The target is the bacterial lipoprotein NlpI: MKPFLRWCFVATALTLAGCSNSAWRKSEVLAVPLQPTLQQEVILARMEQILASRALTDDERAQLLYERGVLYDSLGLRALARNDFSQALAIRPDMPEVFNYLGIYLTQAGNFDAAYEAFDSVLELDPTYNYAHLNRGIALYYGGRAKLAQDDLLAFYQDDPQ

The starting binder is a nanobody, numbered sequentially along its chain: QLQLVESGGGLVQAGGSMRLSCAASGTIGTAKMGWHRQAPGKQRELVARIISGYTRYDDSVKGRFTISRDNTKNTVYLQMNSLKVEDTAVYYCAAFDPIRAFLSLEDYAYWGQGTQVTVSS

All structures and changes in binding described here are computed predictions, not measurements.

Against the target, the I51V variant is predicted to perform far worse than the starting design, which remains the running best. In CDR2, I51 rests against the target's F99, S121 and L125. Valine is only one carbon shorter, yet the variant cannot be placed reliably on NlpI. This largely hydrophobic patch may need the full reach of isoleucine.

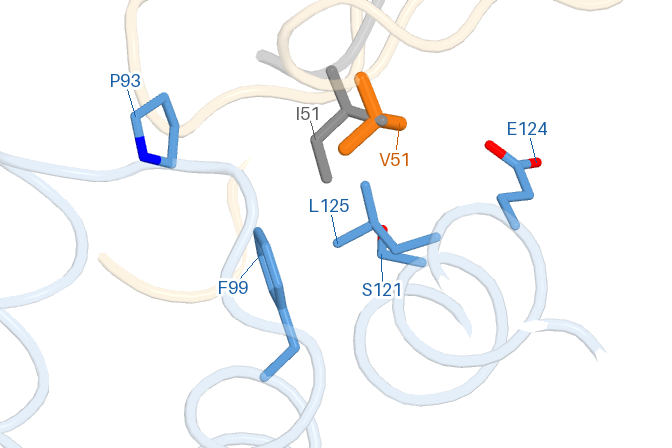
Close-up of I51V, with the old side chain in gray, the new one in orange, and target residues P93, F99, S121, E124 and L125 in blue. In every panel, a dashed line is a polar contact in that particular model; the discussion ignores those that don't recur across predictions.

The predicted effect of L103I on binding is negative, so leucine stays. In CDR3, L103 lies against the target's R78, whereas isoleucine only grazes R82 and S86. The binder's neighboring F102 gains the target's L106 but loses R78, A81 and F85, which suggests that the substitution unsettles the ring next door.

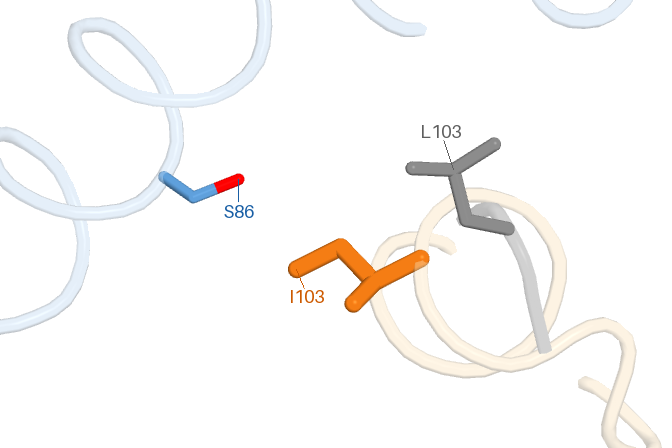
L103I near target S86, with the old binder laid onto the new pose.

As a result of L103Y, predicted affinity decreases, and the substitution is dropped. Tyrosine finds no lasting partner. The binder's K32 gains a hydrogen bond to the backbone of target E117, but I99 loses target F85, and F102 again loses target R78 and A81. Both replacements for L103 thus appear to disturb the surrounding loop.

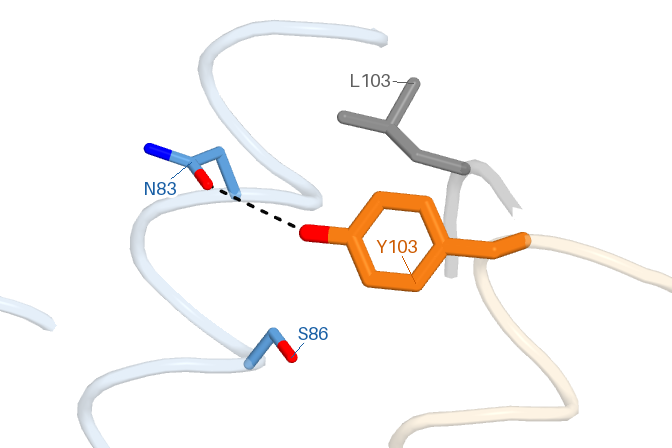
L103Y near target N83 and S86, with the old binder laid onto the new pose.

As far as binding the target goes, Y108R is predicted to be beneficial, and this variant becomes the running best. In CDR3, Y108 lies across the target's D113, A114 and E117, while arginine merely brushes N111 and makes no salt bridge despite the acidic residues nearby.

The whole pose shifts, however. The binder's K32 gains a hydrogen bond to the backbone of target E117, R49 settles against target E124, and F96 reaches target L102. In exchange, T30 leaves target L89, P98 leaves target A118, and R56 loses its salt bridge to target E124. The benefit probably comes from this reseating more than from any contact of the arginine itself.

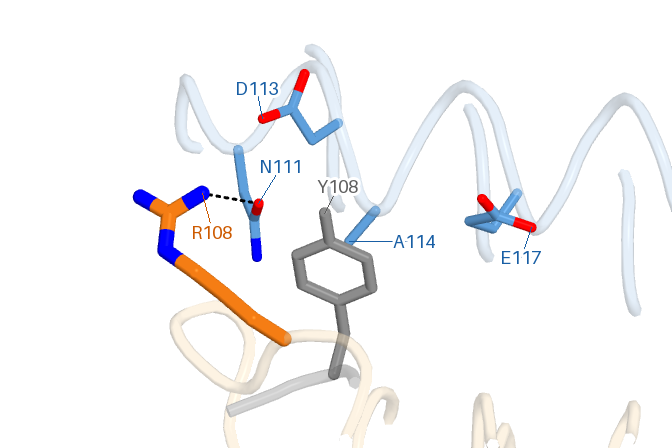
Y108R with target residues N111, D113, A114 and E117.

The F102L variant is modelled to perform far worse than the running best and is set aside. In the shifted pose, F102 of CDR3 nestles among the target's R82, F85, S86, L89, V98, L102 and Y105, with a backbone hydrogen bond to R82. Leucine reaches only target R82, Y105 and L106 and loses that bond, while the binder's P98 and I99 change partners. A smaller, nonaromatic side chain seems unable to fill this mostly hydrophobic pocket between helices.

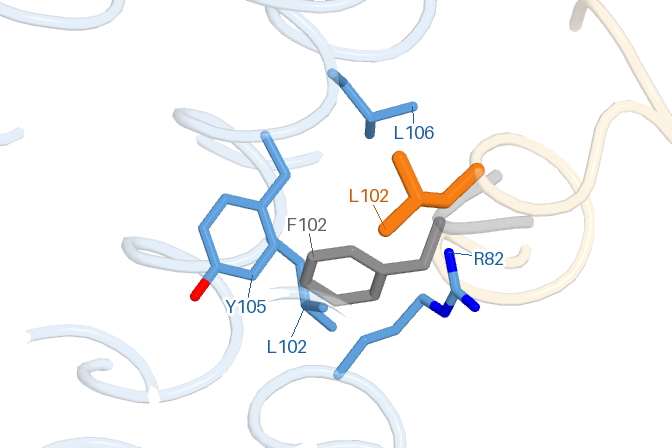
F102L with target R82, L102, Y105 and L106, the old binder laid onto the new pose.

The computed effect of S104D on binding is neutral, so serine is retained. Either side chain at this CDR3 position only skims the target's R82. Aspartate could in principle pair with that arginine, but no salt bridge appears: opposite charges need suitable geometry as well as proximity.

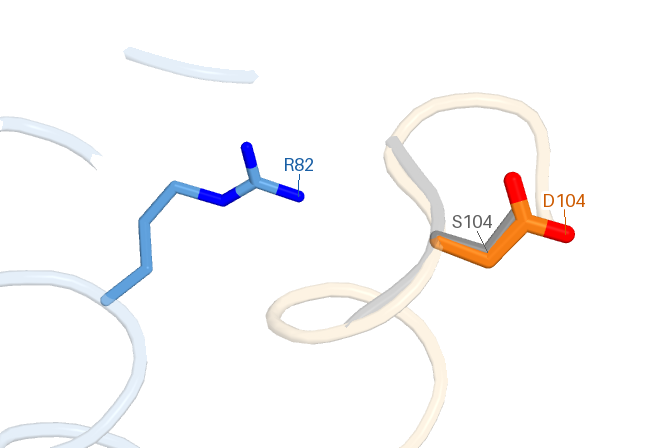
S104D beside target R82.

With L105K, predicted affinity falls sharply, and the running best stands. The binder's L105, in CDR3, sits against the target's R82, Y105, L106 and A109 and makes a backbone hydrogen bond to N111. With lysine, no dependable binding arrangement emerges. A likely cause is the cost of putting a positive charge on a mostly nonpolar surface beside an arginine.

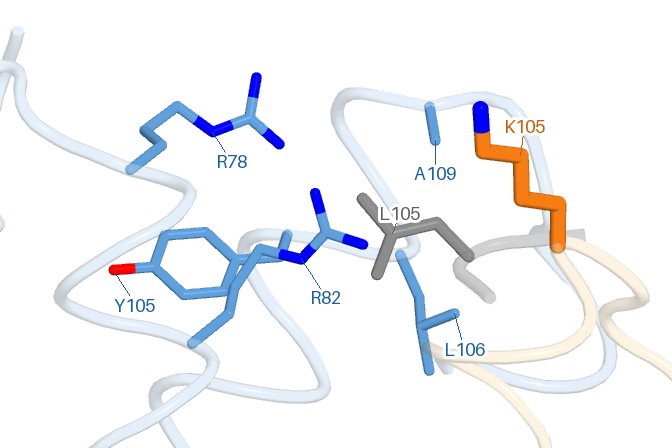
L105K laid onto the earlier design's pose, with target R78, R82, Y105, L106 and A109.

For binding the target, T55A is expected to be neutral, and it is not carried forward. Neither threonine nor alanine keeps up any contact with NlpI here. A residue can belong to CDR2 and still contribute little to the interface.

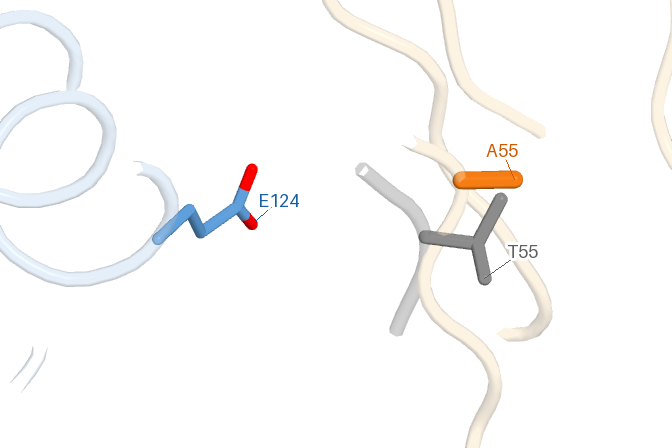
T55A shown with target E124.

Against the target, the R49W variant is predicted to perform on par with the running best, which keeps its arginine. In CDR2, R49 forms salt bridges with the target's D120 and E124. Tryptophan instead hydrogen-bonds to E124 and lies against E124 and L125, while the binder's K32 loses its bond to the backbone of target E117. The broad ring's packing may roughly repay the lost polar interactions.

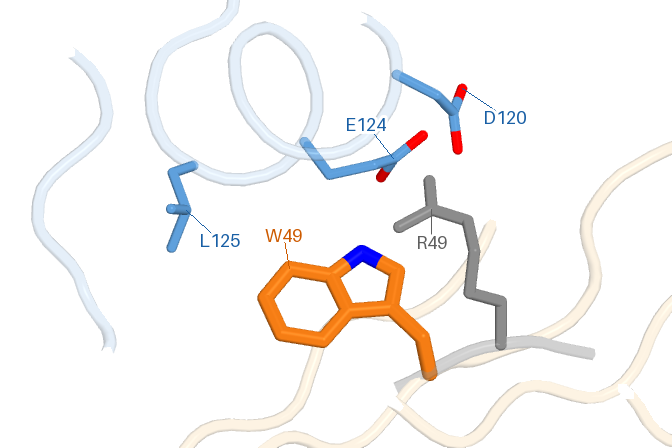
R49W with target residues D120, E124 and L125.

The modelled effect of K32L on binding is neutral, leaving the running best unchanged. In CDR1, K32 forms salt bridges with the target's E117 and D120 and a hydrogen bond to the E117 backbone. Leucine trades these for nonpolar contact with target F99. The binder's F96 loses target A118, but R49 takes up a salt bridge with E117, so a neighbor may be covering for the missing charge.

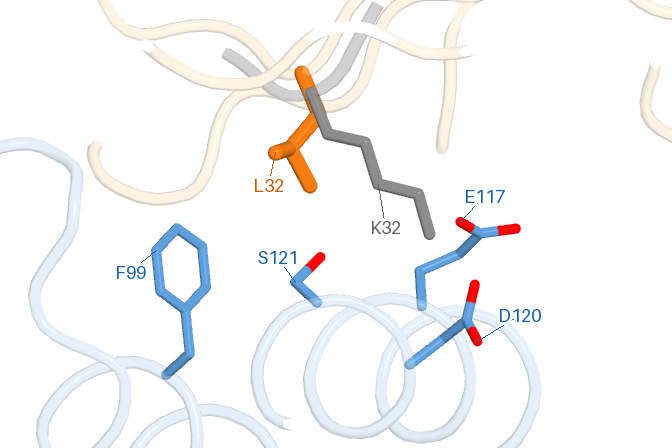
K32L with target residues F99, E117, D120 and S121.

As a result of F102Y, computed affinity decreases, so phenylalanine stays. Tyrosine hydrogen-bonds to the target's D73 and makes a backbone hydrogen bond to Y105 in place of R82. Its ring leaves target S86, L89 and V98 for D73, R78 and A81, much where phenylalanine sits in the starting design. The hydroxyl plausibly draws the ring out of its more hydrophobic seat, at a cost the new bonds do not recover.

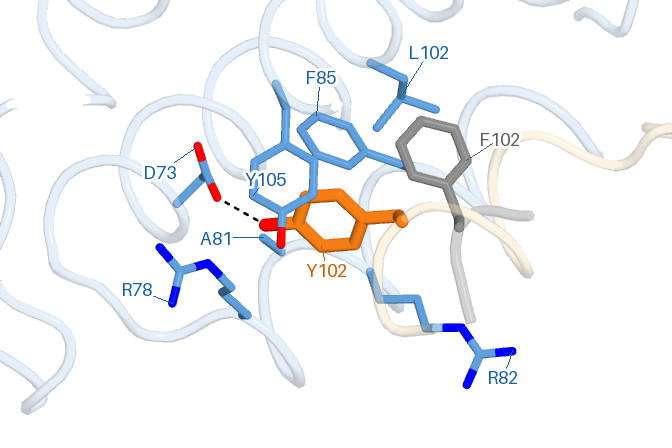
F102Y among target residues D73, R78, A81, R82, F85, L102 and Y105.

As far as predicted binding goes, K32R is highly beneficial, and it joins Y108R in the running best. Arginine preserves lysine's salt bridges with the target's E117 and D120 and its bond to the E117 backbone. It also lies against E117 and adds a hydrogen bond to target S121, while the binder's R56 regains its salt bridge with target E124. Since leucine merely matches lysine here, the gain probably reflects more than charge: the longer reach and flat guanidinium group of arginine can serve several partners at once.

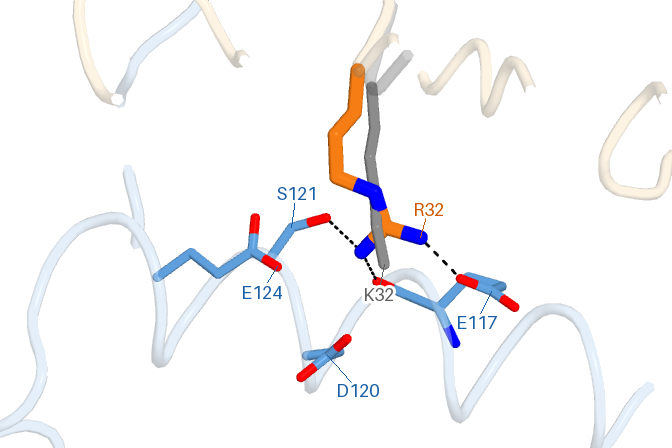
K32R with target residues E117, D120, S121 and E124.

Made on this new background, the F102L variant is predicted to perform far worse than the running best and is discarded. Leucine touches the target's R82, L102, Y105 and L106 but gives up F85, S86, L89, V98 and the backbone bond to R82. Farther away, the binder's R32 and R56 lose salt bridges to target D120 and E124, respectively. An underfilled pocket seems to disturb even the charged side of the interface.

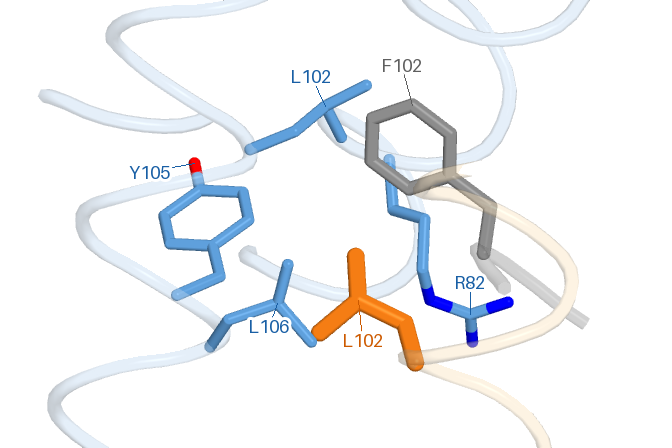
F102L with target R82, L102, Y105 and L106, the old binder superimposed on the new pose.

The predicted effect of I99L on binding is strongly negative, so isoleucine is kept. In CDR3, I99 leans on the target's L89 and A90. Leucine retains both and adds S86, so the contacts do not explain the loss. Isoleucine branches closer to the backbone and might help shape the loop, but that is conjecture.

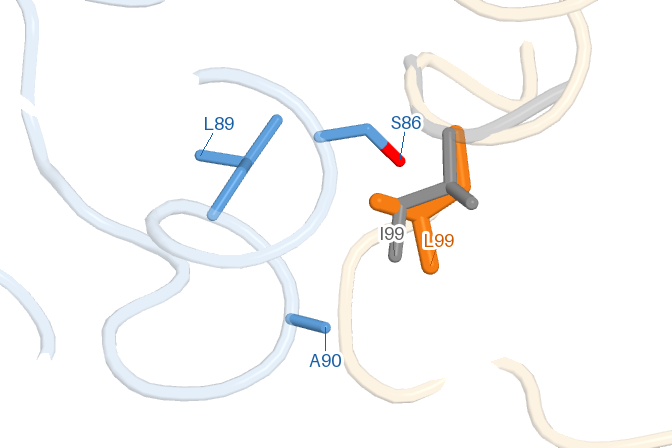
I99L with target residues S86, L89 and A90.

After S104N, predicted affinity holds, and the running best keeps serine. Asparagine, like serine and aspartate, makes only glancing contact with the target's R82. This position appears peripheral enough to accept a range of small polar side chains.

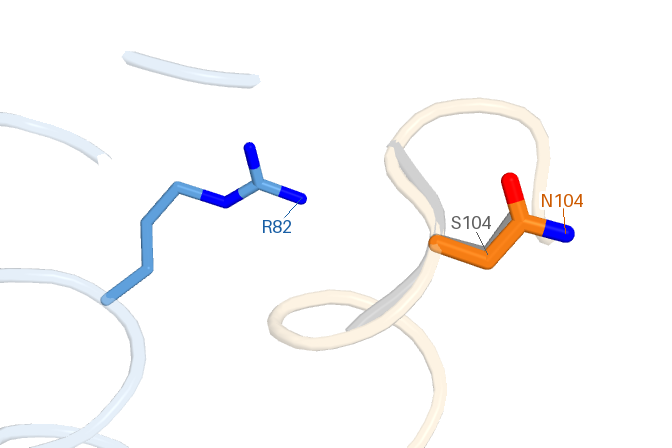
S104N beside target R82.

As far as binding the target goes, R56N is computed to be neutral, and it is not adopted. In CDR2, R56 forms salt bridges with the target's D120 and E124, whereas asparagine hardly reaches E124. The bridges may be dispensable because the binder's R32 and R49 already engage this acidic patch.

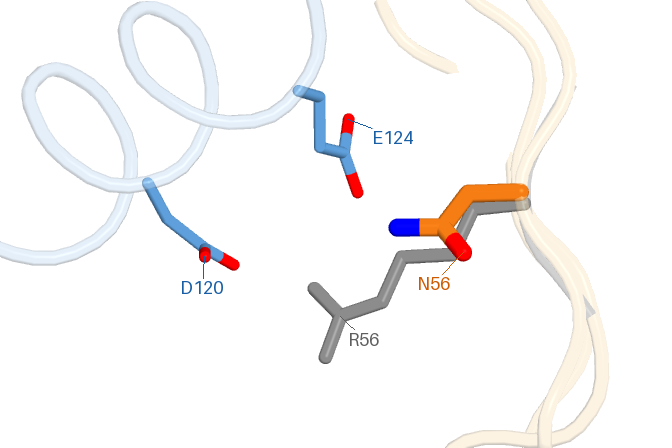
R56N with target residues D120 and E124.

Against the target, the Y54K variant is predicted to perform on par with the running best, so tyrosine remains. In CDR2, Y54 rests on the target's D94 and L125. Lysine leaves D94 but stays against L125 and hydrogen-bonds to its backbone. The binder's S52 gains target P93, while R32 loses its close packing with target E117. These small exchanges appear to cancel.

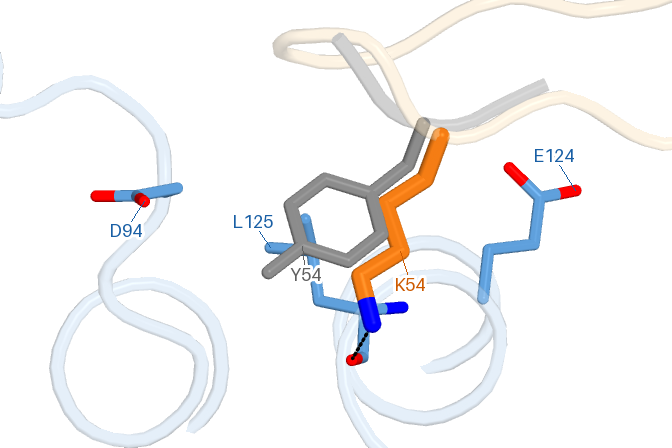
Y54K with target residues D94, E124 and L125.

The best design overall is K32R+Y108R, which has a confidently modelled interface and is predicted to bind far better than the start: QLQLVESGGGLVQAGGSMRLSCAASGTIGTARMGWHRQAPGKQRELVARIISGYTRYDDSVKGRFTISRDNTKNTVYLQMNSLKVEDTAVYYCAAFDPIRAFLSLEDRAYWGQGTQVTVSS

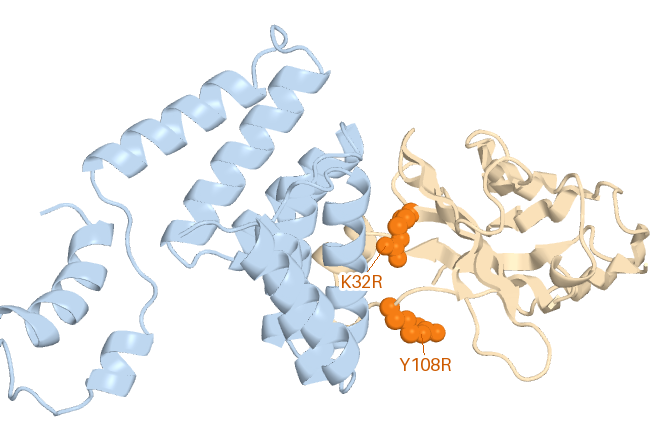
The whole final complex, with the target in pale blue, the binder in pale orange, and the side chains of K32R+Y108R as orange spheres.

The predictions favor a binder that fits hydrophobic side chains closely against NlpI's helices and meets its acidic patch with arginine. On the binder, the hydrophobic positions call for phenylalanine at 102, in the pocket around target F85, L89 and V98; leucine at 105, against target Y105, L106 and A109; isoleucine at 99, against target L89 and A90; and isoleucine at 51, against target F99 and L125. Arginine is favored at binder position 32, where it spans target E117, D120 and S121, and at 108, where it seems to act through the overall pose. Binder positions 49, 54, 55, 56 and 104 each tolerate the substitutions tried, with no predicted gain.

What the predictions disfavor in the binder is shrinking I51 or F102, adding a hydroxyl to F102, placing lysine at 105, exchanging I99 for leucine, or replacing L103 with isoleucine or tyrosine. At these positions, side-chain shape appears to matter as well as hydrophobicity, and even a conservative substitution can be costly.